Side-chain replacements in a nanobody against a Nudix hydrolase domain

The target, a Nudix hydrolase domain-containing protein from Pseudomonadota: MSVDKACPVVLRRREILEILAFEHPLAGLQLVKGSVEPGEPTDVAAARELFEEAGIQGTAVRALGTWRAPATGHLWAFHECHVAQPLPETWVHHAEDDGGHEFRFFWHPLMSEPGAAWHQLFKDALGFIRLSLATPD

The starting nanobody: QVQLVESGGGLVQAGGSLRLSCAASGITDRIVYMGWYRQAPGKERELVAGITLLLGITYYADSVKGRFTISRDNAKNTVYLQMNSLKPEDTAVYYCAAMERGEVYEYYWGQGTQVTVSS

Here is the predicted structure of the unmutated complex.
């Protein structure tokens, strides 16, 4: 089974559970995601993409499952990642992806339904993440 | 394989109500989620309502909150969508979807049922 994408899932608990998301200047609200390289384990890919796109170092600590994105047919591996450093309420990271963009990171309440500002692919991904976290092993 | 059978669609006047049903059959012991999605001509498929089968957590699109209710039969893998105060904007093909726990999580889809709301 060849996995196309890795999605690092960074969670924090305040009064409610929140997930790290970002605003792409051209494409709207998204989650961190990127291509798995040939021969690369998907947990490694998730941590690598987190560093490249968000500028933070994290460690994959739990596999959340492999999901076929209905819009593209791509297989995504989701990994919960822990980050040891304190993270701000928001920050901007310059990512080299697609010619370089400024991604603005924020925290989304996990159980809030994503609104129209969210890219549809990531509305679907949030749906899977919520399902995976709600389904005991 | 999971098989999904929808029923309850039809033509209704604005302000009216319909109840959709979706029954899952086949090997159903690993179904973890069922939901309703809709697609109007020229638009992308969108979530209408969903429910997780273990904890009963529900999700609703903002456009249907307060008007639509998803529910399930606790003894069966059957879900219902009660649609009240229907609007012409609700006109679409409504699809039942289910997701199984497995090596790859993906949706299984029903054939769809047409809902048409006349003004």
């Amino acid at each position: 089974m060849s996995v196309d994408k890795a999605c690092p899932v960074v969670l924090r608990r305040r009064e409610i559970l929140e997930i790290l998301a970002f605003e792409h200047p051209l494409a709207g609200l998204q989650l961190v995601k990127g291509s798995v390289e040939p021969g690369e384990p998907t947990d490694v890919a998730a941590a690598r993409e987190l560093f490249e796109e968000a500028g933070i170092q994290g460690t994959a600590v739990r596999a959340l499952g492999t999901w076929r994105a209905p819009a593209t047919g791509h297989l995504w591996a989701f990994h919960e990642c822990h980050v040891a450093q304190p993270l701000p309420e928001t920050w901007v990271h310059h990512a080299e992806d697609d010619g370089g963009h400024e991604f603005r990171f924020f925290w989304h309440p996990l159980m809030s339904e994503p609104g129209a500002a969210w890219h549809q692919l990531f509305k679907d991904a949030l749906g899977f993440i919520r399902l995976s976290l709600a389904t005991p092993d | 394989q999971v098989q999904l059978v929808e029923s309850g669609g039809g033509l209704v006047q604005a302000g009216g109500s319909l109840r959709l049903s979706c029954a899952a059959s086949g090997i159903t012991d690993r179904i973890v989620y069922m939901g309703w999605y809709r697609q109007a001509p020229g638009k992308e498929r969108e979530l209408v309502a969903g429910i997780t089968l273990l904890l009963g957590i529900t999700y609703y699109a903002d456009s249907v909150k307060g008007r639509f209710t998803i529910s399930r039969d606790n003894a069966k893998n059957t879900v219902y969508l009660q649609m009240n105060s229907l609007k012409p904007e609700d006109t679409a093909v409504y699809y039942c979807a289910a997701m199984e726990r497995g090596e790859v999580y993906e949706y299984y889809w029903g054939q769809g049922t047409q809902v048409t709301v006349s003004s």

The modelled site included a target strand (T66 to R68), a helix bearing D124, F128, R130 and L131, nearby loops and the C-terminal tail. Residues are numbered sequentially along each chain, not by an antibody scheme. All structures and binding effects came from computation rather than measurement. Each mutant was built from, and compared with, the best design so far, called the parent sequence.

R101F replaced a CDR3 arginine that formed a salt bridge with target D137 and a hydrogen bond to the backbone of P136. The predicted result was a large loss of binding. The mutant had no reliable placement, perhaps because a rigid ring fitted poorly where a flexible, polar chain had been.

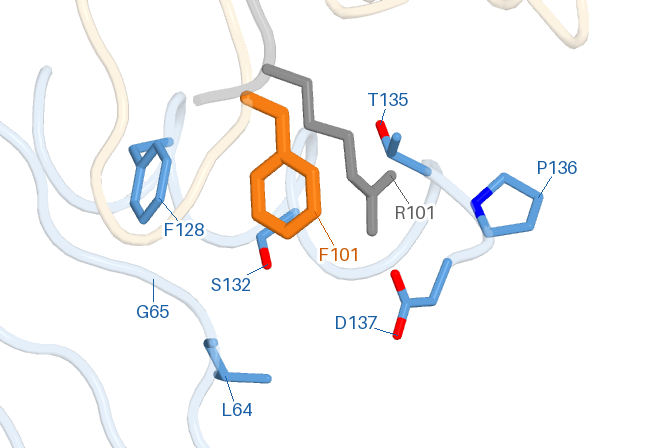
R101F overlaid on the parent pose near target F128, T135, P136 and D137, with the old side chain gray, the new one orange and target residues blue. These views use one predicted model apiece and draw its polar contacts as dashes; the text counts only contacts that most of the models share.

E106Y changed a CDR3 glutamate that lay against target R68 and paired with its charge. Predicted engagement faded sharply. No dependable complex emerged, and the missing salt bridge, which neutral tyrosine cannot form, was a likely cause.

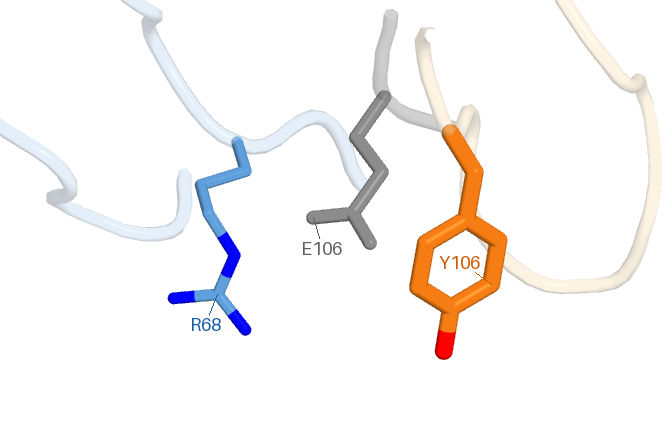
E106Y overlaid on the parent pose beside target R68.

L55F enlarged a CDR2 leucine that only grazed target A134. The swap gave a weaker predicted binder. The ring rested on target P136, but binder R101 lost its salt bridge to D137, suggesting that the added bulk disturbed the fit around the tail.

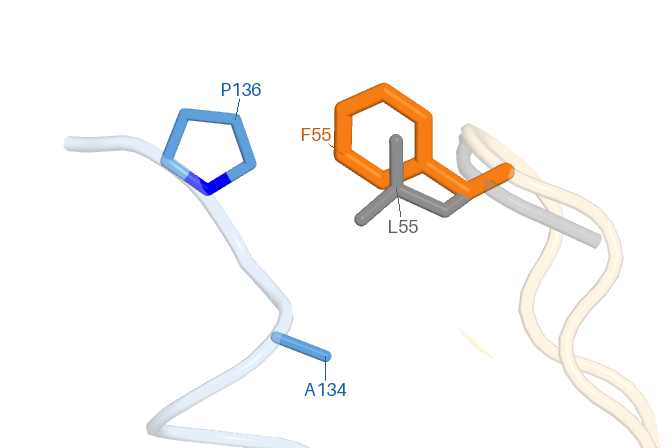
L55F with target A134 and P136.

Y105D replaced a CDR3 tyrosine whose ring lay against target W67 and F128 while its backbone hydrogen-bonded to those of T66 and R68. The computed verdict was a far worse binder. Its position on the target was unresolved. Aspartate retains the backbone groups, so the likely problem was exchanging a ring for a charge on an aromatic surface.

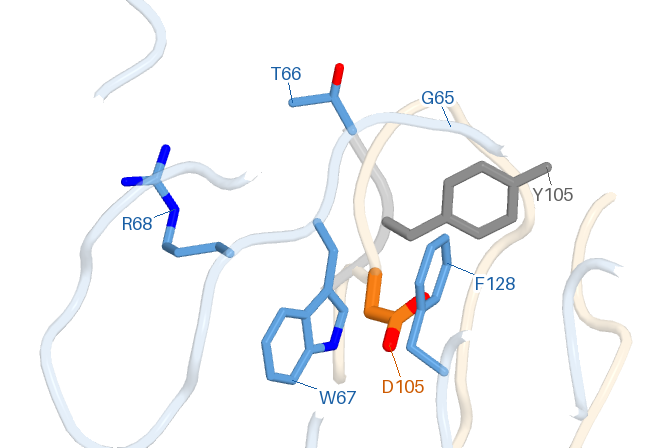
Y105D overlaid on the parent pose near target T66, W67, R68 and F128.

Y33W enlarged a CDR1 tyrosine that rested on target L131. This mutant won on predicted affinity and became the parent sequence. The tryptophan itself only brushed L131, but binder Y37 gained packing and a hydrogen bond with target D124, and binder Y59 shifted from R130 to E113. Binder M99 lost its packing on F128, and R101 its bridge to D137. The benefit probably came indirectly, from a resettling of the interface.

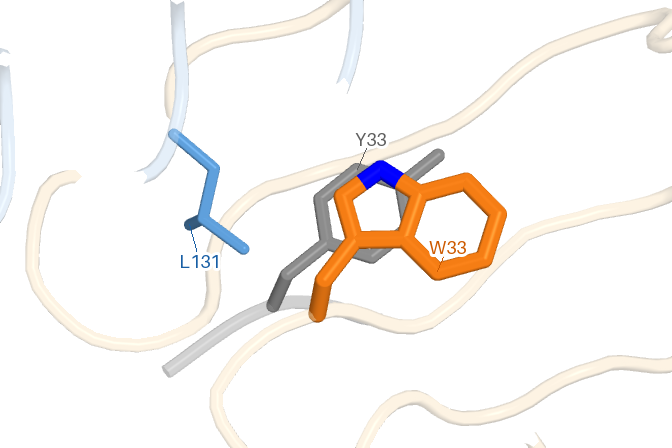
Y33W with target L131.

Y105L put leucine in place of the tyrosine on target W67 and F128. Computed binding strength was much lower than for the parent sequence. With no credible pose found, hydrophobicity alone seemed a poor substitute for a broad, flat ring.

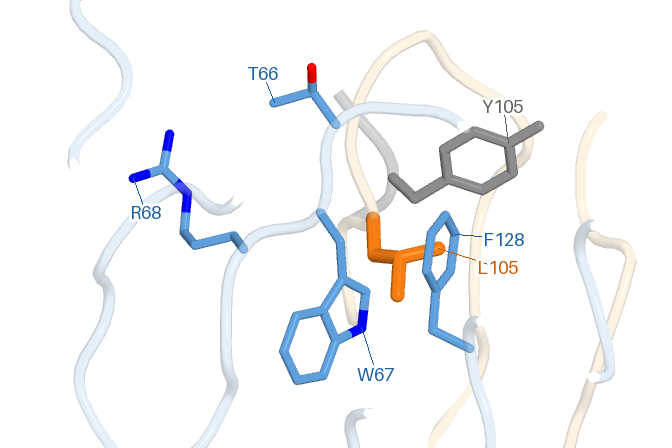
Y105L overlaid on the parent pose near target W67 and F128.

Y59N, E103N, V104H and Y105H came together. Binder Y59 had touched target E113 and P114, E103 had touched M1, V104 had touched M1 and L75, and Y105 had covered W67 and F128. The prediction was a large loss. The complex could not be placed reliably. Losing Y105 might have sufficed, but the replacements could not be judged separately.

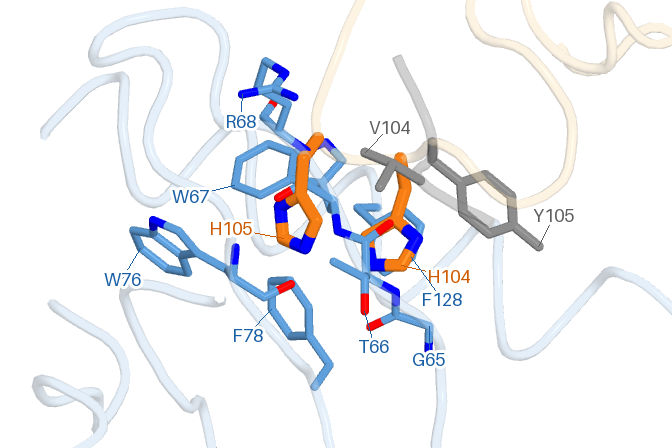
Y105H and V104H overlaid on the parent pose near target T66, W67, R68 and F128.

L54P altered a CDR2 leucine that by now only skimmed target P136. Predicted engagement remained about steady, and the parent sequence was kept. Proline made no lasting contact, suggesting that this peripheral position contributed little.

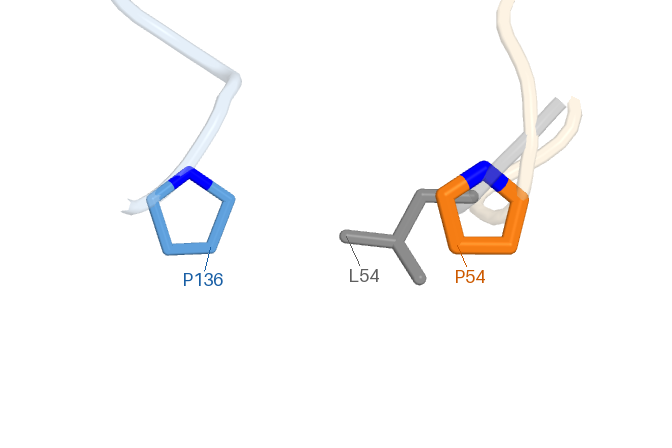
L54P with target P136.

Y105D was tried again, now alongside W33, removing the same ring from target W67 and F128. The binder ended up far weaker in the prediction. It again lacked a trustworthy pose, so W33 apparently could not compensate.

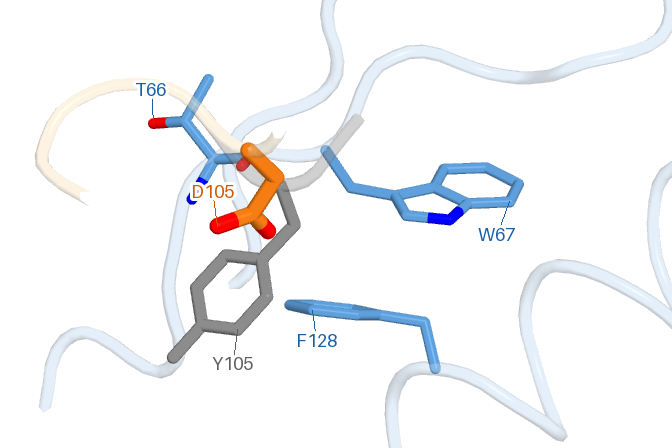
Y105D overlaid on the parent pose near target T66, W67 and F128.

I57L, R101Y, Y105G and Y107F were combined. Binder I57 had grazed target M111 and A134, R101 had rested on T135, Y105 had lain on W67 and F128, and Y107 had touched P70 and W67, hydrogen-bonding to the latter. The mutant was computed to be a far worse binder. No pose was convincing. Stripping away the Y105 side chain was a plausible cause, though not an isolated one.

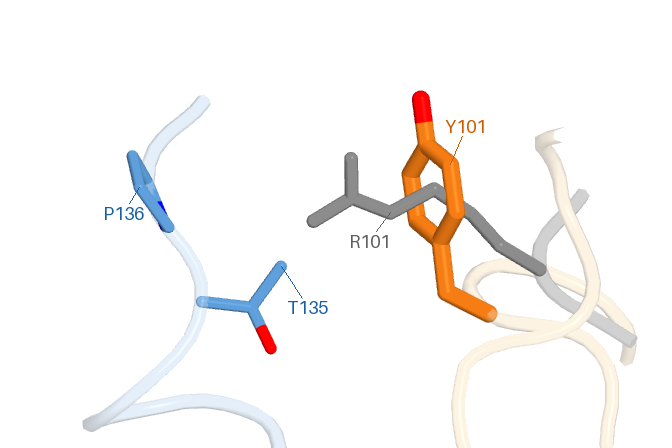
R101Y overlaid on the parent pose near target T135 and P136.

Y107T shortened the CDR3 tyrosine that hydrogen-bonded to target W67 and lay against W67 and P70. It lost on predicted affinity. Threonine, probably too short to reach W67, only brushed P70. Binder Y37 also let go of D124, and Y60 lost a backbone hydrogen bond to E113. The R101 bridge to D137 returned without making up the difference.

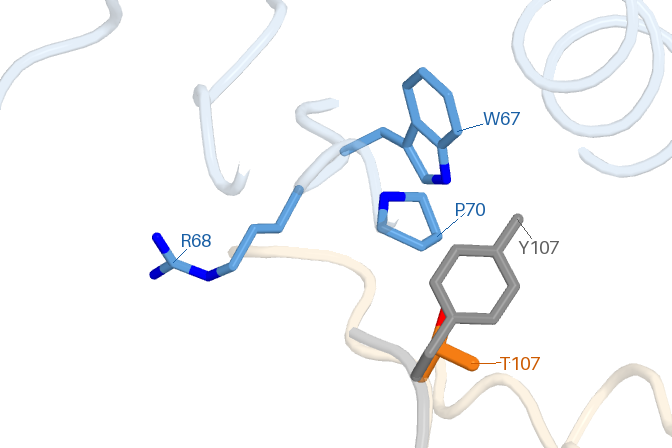
Y107T with target W67, R68 and P70.

R101W replaced the arginine resting on target T135. Modelled binding strength fell far below that of the parent sequence. No reliable arrangement was found. Since this parent already lacked the D137 bridge, poorly accommodated aromatic bulk was the likelier explanation, here and for R101F.

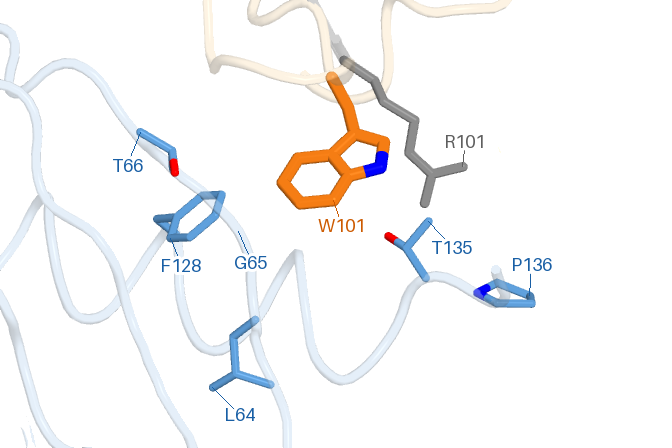
R101W overlaid on the parent pose near target F128, T135 and P136.

L53T, T58A, M99L and E103V were introduced together. Binder L53 and T58 had no stable target contacts, M99 lay against W67 and L131, and E103 against M1. The predicted result was a gain, and all four were carried forward. T53 and A58 stayed off the target, L99 lightly touched W67, F128 and L131, and V103 grazed M1 and T66. Framework R45 gained a hydrogen bond to the backbone of target P70. These contacts did not clearly explain the gain or single out any replacement.

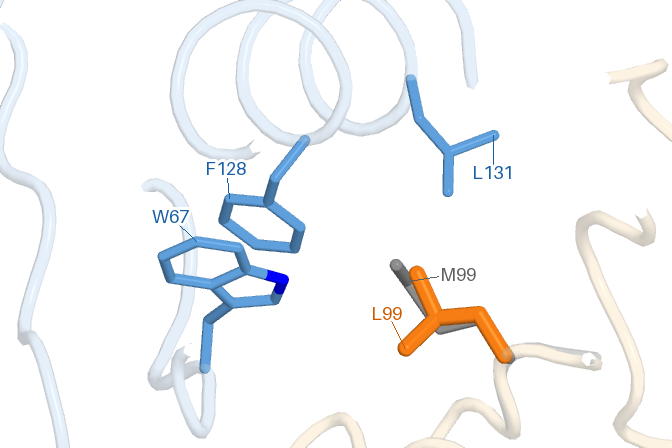
M99L with target W67, F128 and L131.

D29S and W33G were combined with the reversions T53L and A58T. Of the old residues, only W33 touched the target, lightly, at L131. Predicted engagement weakened greatly. The pose became uncertain, possibly because W33 had supported neighbouring binder residues, although the other replacements could have contributed.

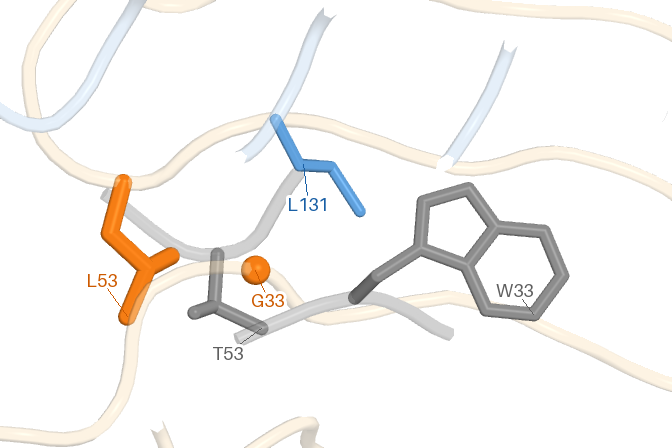
W33G and T53L with target L131.

Y107D put a carboxylate in place of the tyrosine that met target W67 and P70. The swap produced a much weaker predicted binder. It had no dependable pose. Aspartate is short, like threonine, and its charge probably suited this largely nonpolar patch even less.

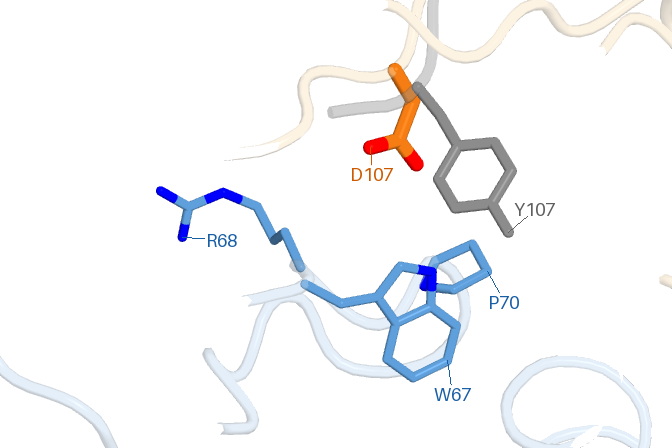
Y107D overlaid on the parent pose near target W67, R68 and P70.

Y59R replaced the CDR2 tyrosine lying against target E113 and P114. The computed verdict was a better binder, and it became the parent sequence. Arginine formed a salt bridge with E113 and a hydrogen bond to the backbone of M111. It also lay against target R130, but the new polar bonds apparently outweighed the repulsion between those positive charges.

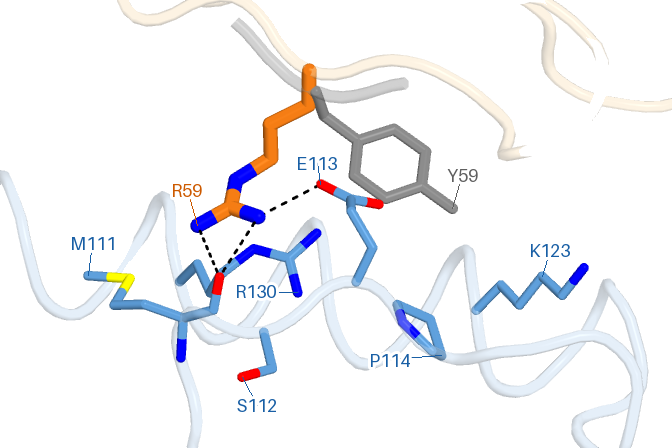
Y59R with target M111, E113, P114 and R130.

V32M, R101T, V103N and V104Q were made together. Binder V32 had rested on target L131, R101 had grazed T135, V103 had brushed M1 and T66, and V104 had sat against M1, T66 and L75. The mutant lost heavily on predicted affinity. It could not be positioned with confidence. Polar amides may have suited the surface around M1 and L75 poorly, but no replacement was isolated.

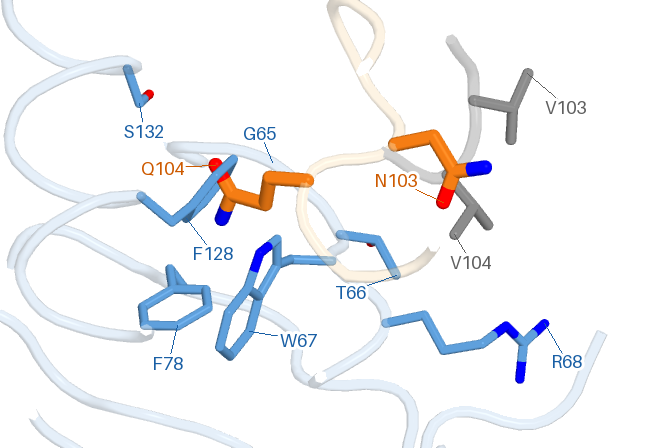
V104Q and V103N overlaid on the parent pose near target T66, W67 and F128.

V32W enlarged the CDR1 valine on target L131. Expected binding strength was far lower than for the parent sequence. No credible complex formed in the model, probably because tryptophan needed more room than this contact allowed.

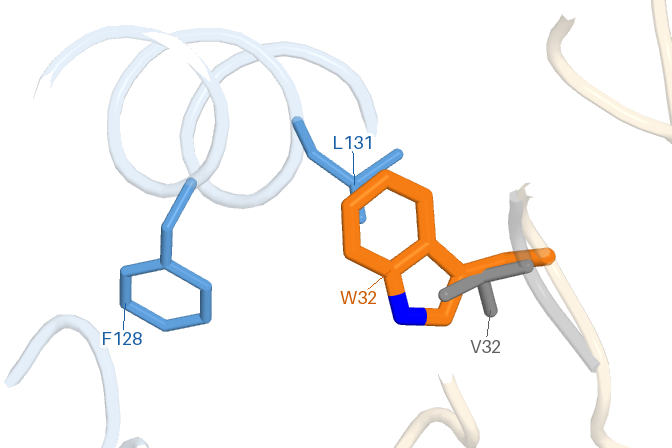
V32W overlaid on the parent pose near target F128 and L131.

The best design overall carried Y33W, L53T, T58A, Y59R, M99L and E103V. It had a confidently modelled interface and was predicted to bind far better than the starting nanobody.

Its sequence: QVQLVESGGGLVQAGGSLRLSCAASGITDRIVWMGWYRQAPGKERELVAGITTLLGIARYADSVKGRFTISRDNAKNTVYLQMNSLKPEDTAVYYCAALERGVVYEYYWGQGTQVTVSS

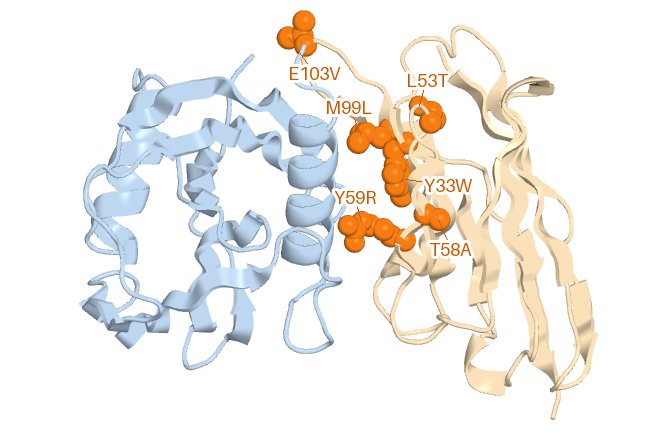
The final complex, with the target pale blue, the binder pale orange and side chains that differ from the start as orange spheres.

The predictions favored an interface carried by binder positions 104 to 107, with CDR3 paired backbone to backbone with target T66 and R68. They favored tyrosine at 105 over W67 and F128, glutamate at 106 against R68, and tyrosine at 107 reaching W67 and P70. Valine at 104 covered M1, T66 and L75, though it was never replaced alone.

Around that core, the models favored compact valine at 32 against target L131, tryptophan at 33, probably for indirect support, and arginine at 59 for E113 and the M111 backbone. Framework Y37 and W109 added contacts with D124 and P70 but were not varied. The predictions argued against aromatic bulk at binder positions 32, 55 and 101, removing the charge at 106, and smaller or acidic side chains at 105 and 107. Contacts with the target's tail appeared dispensable.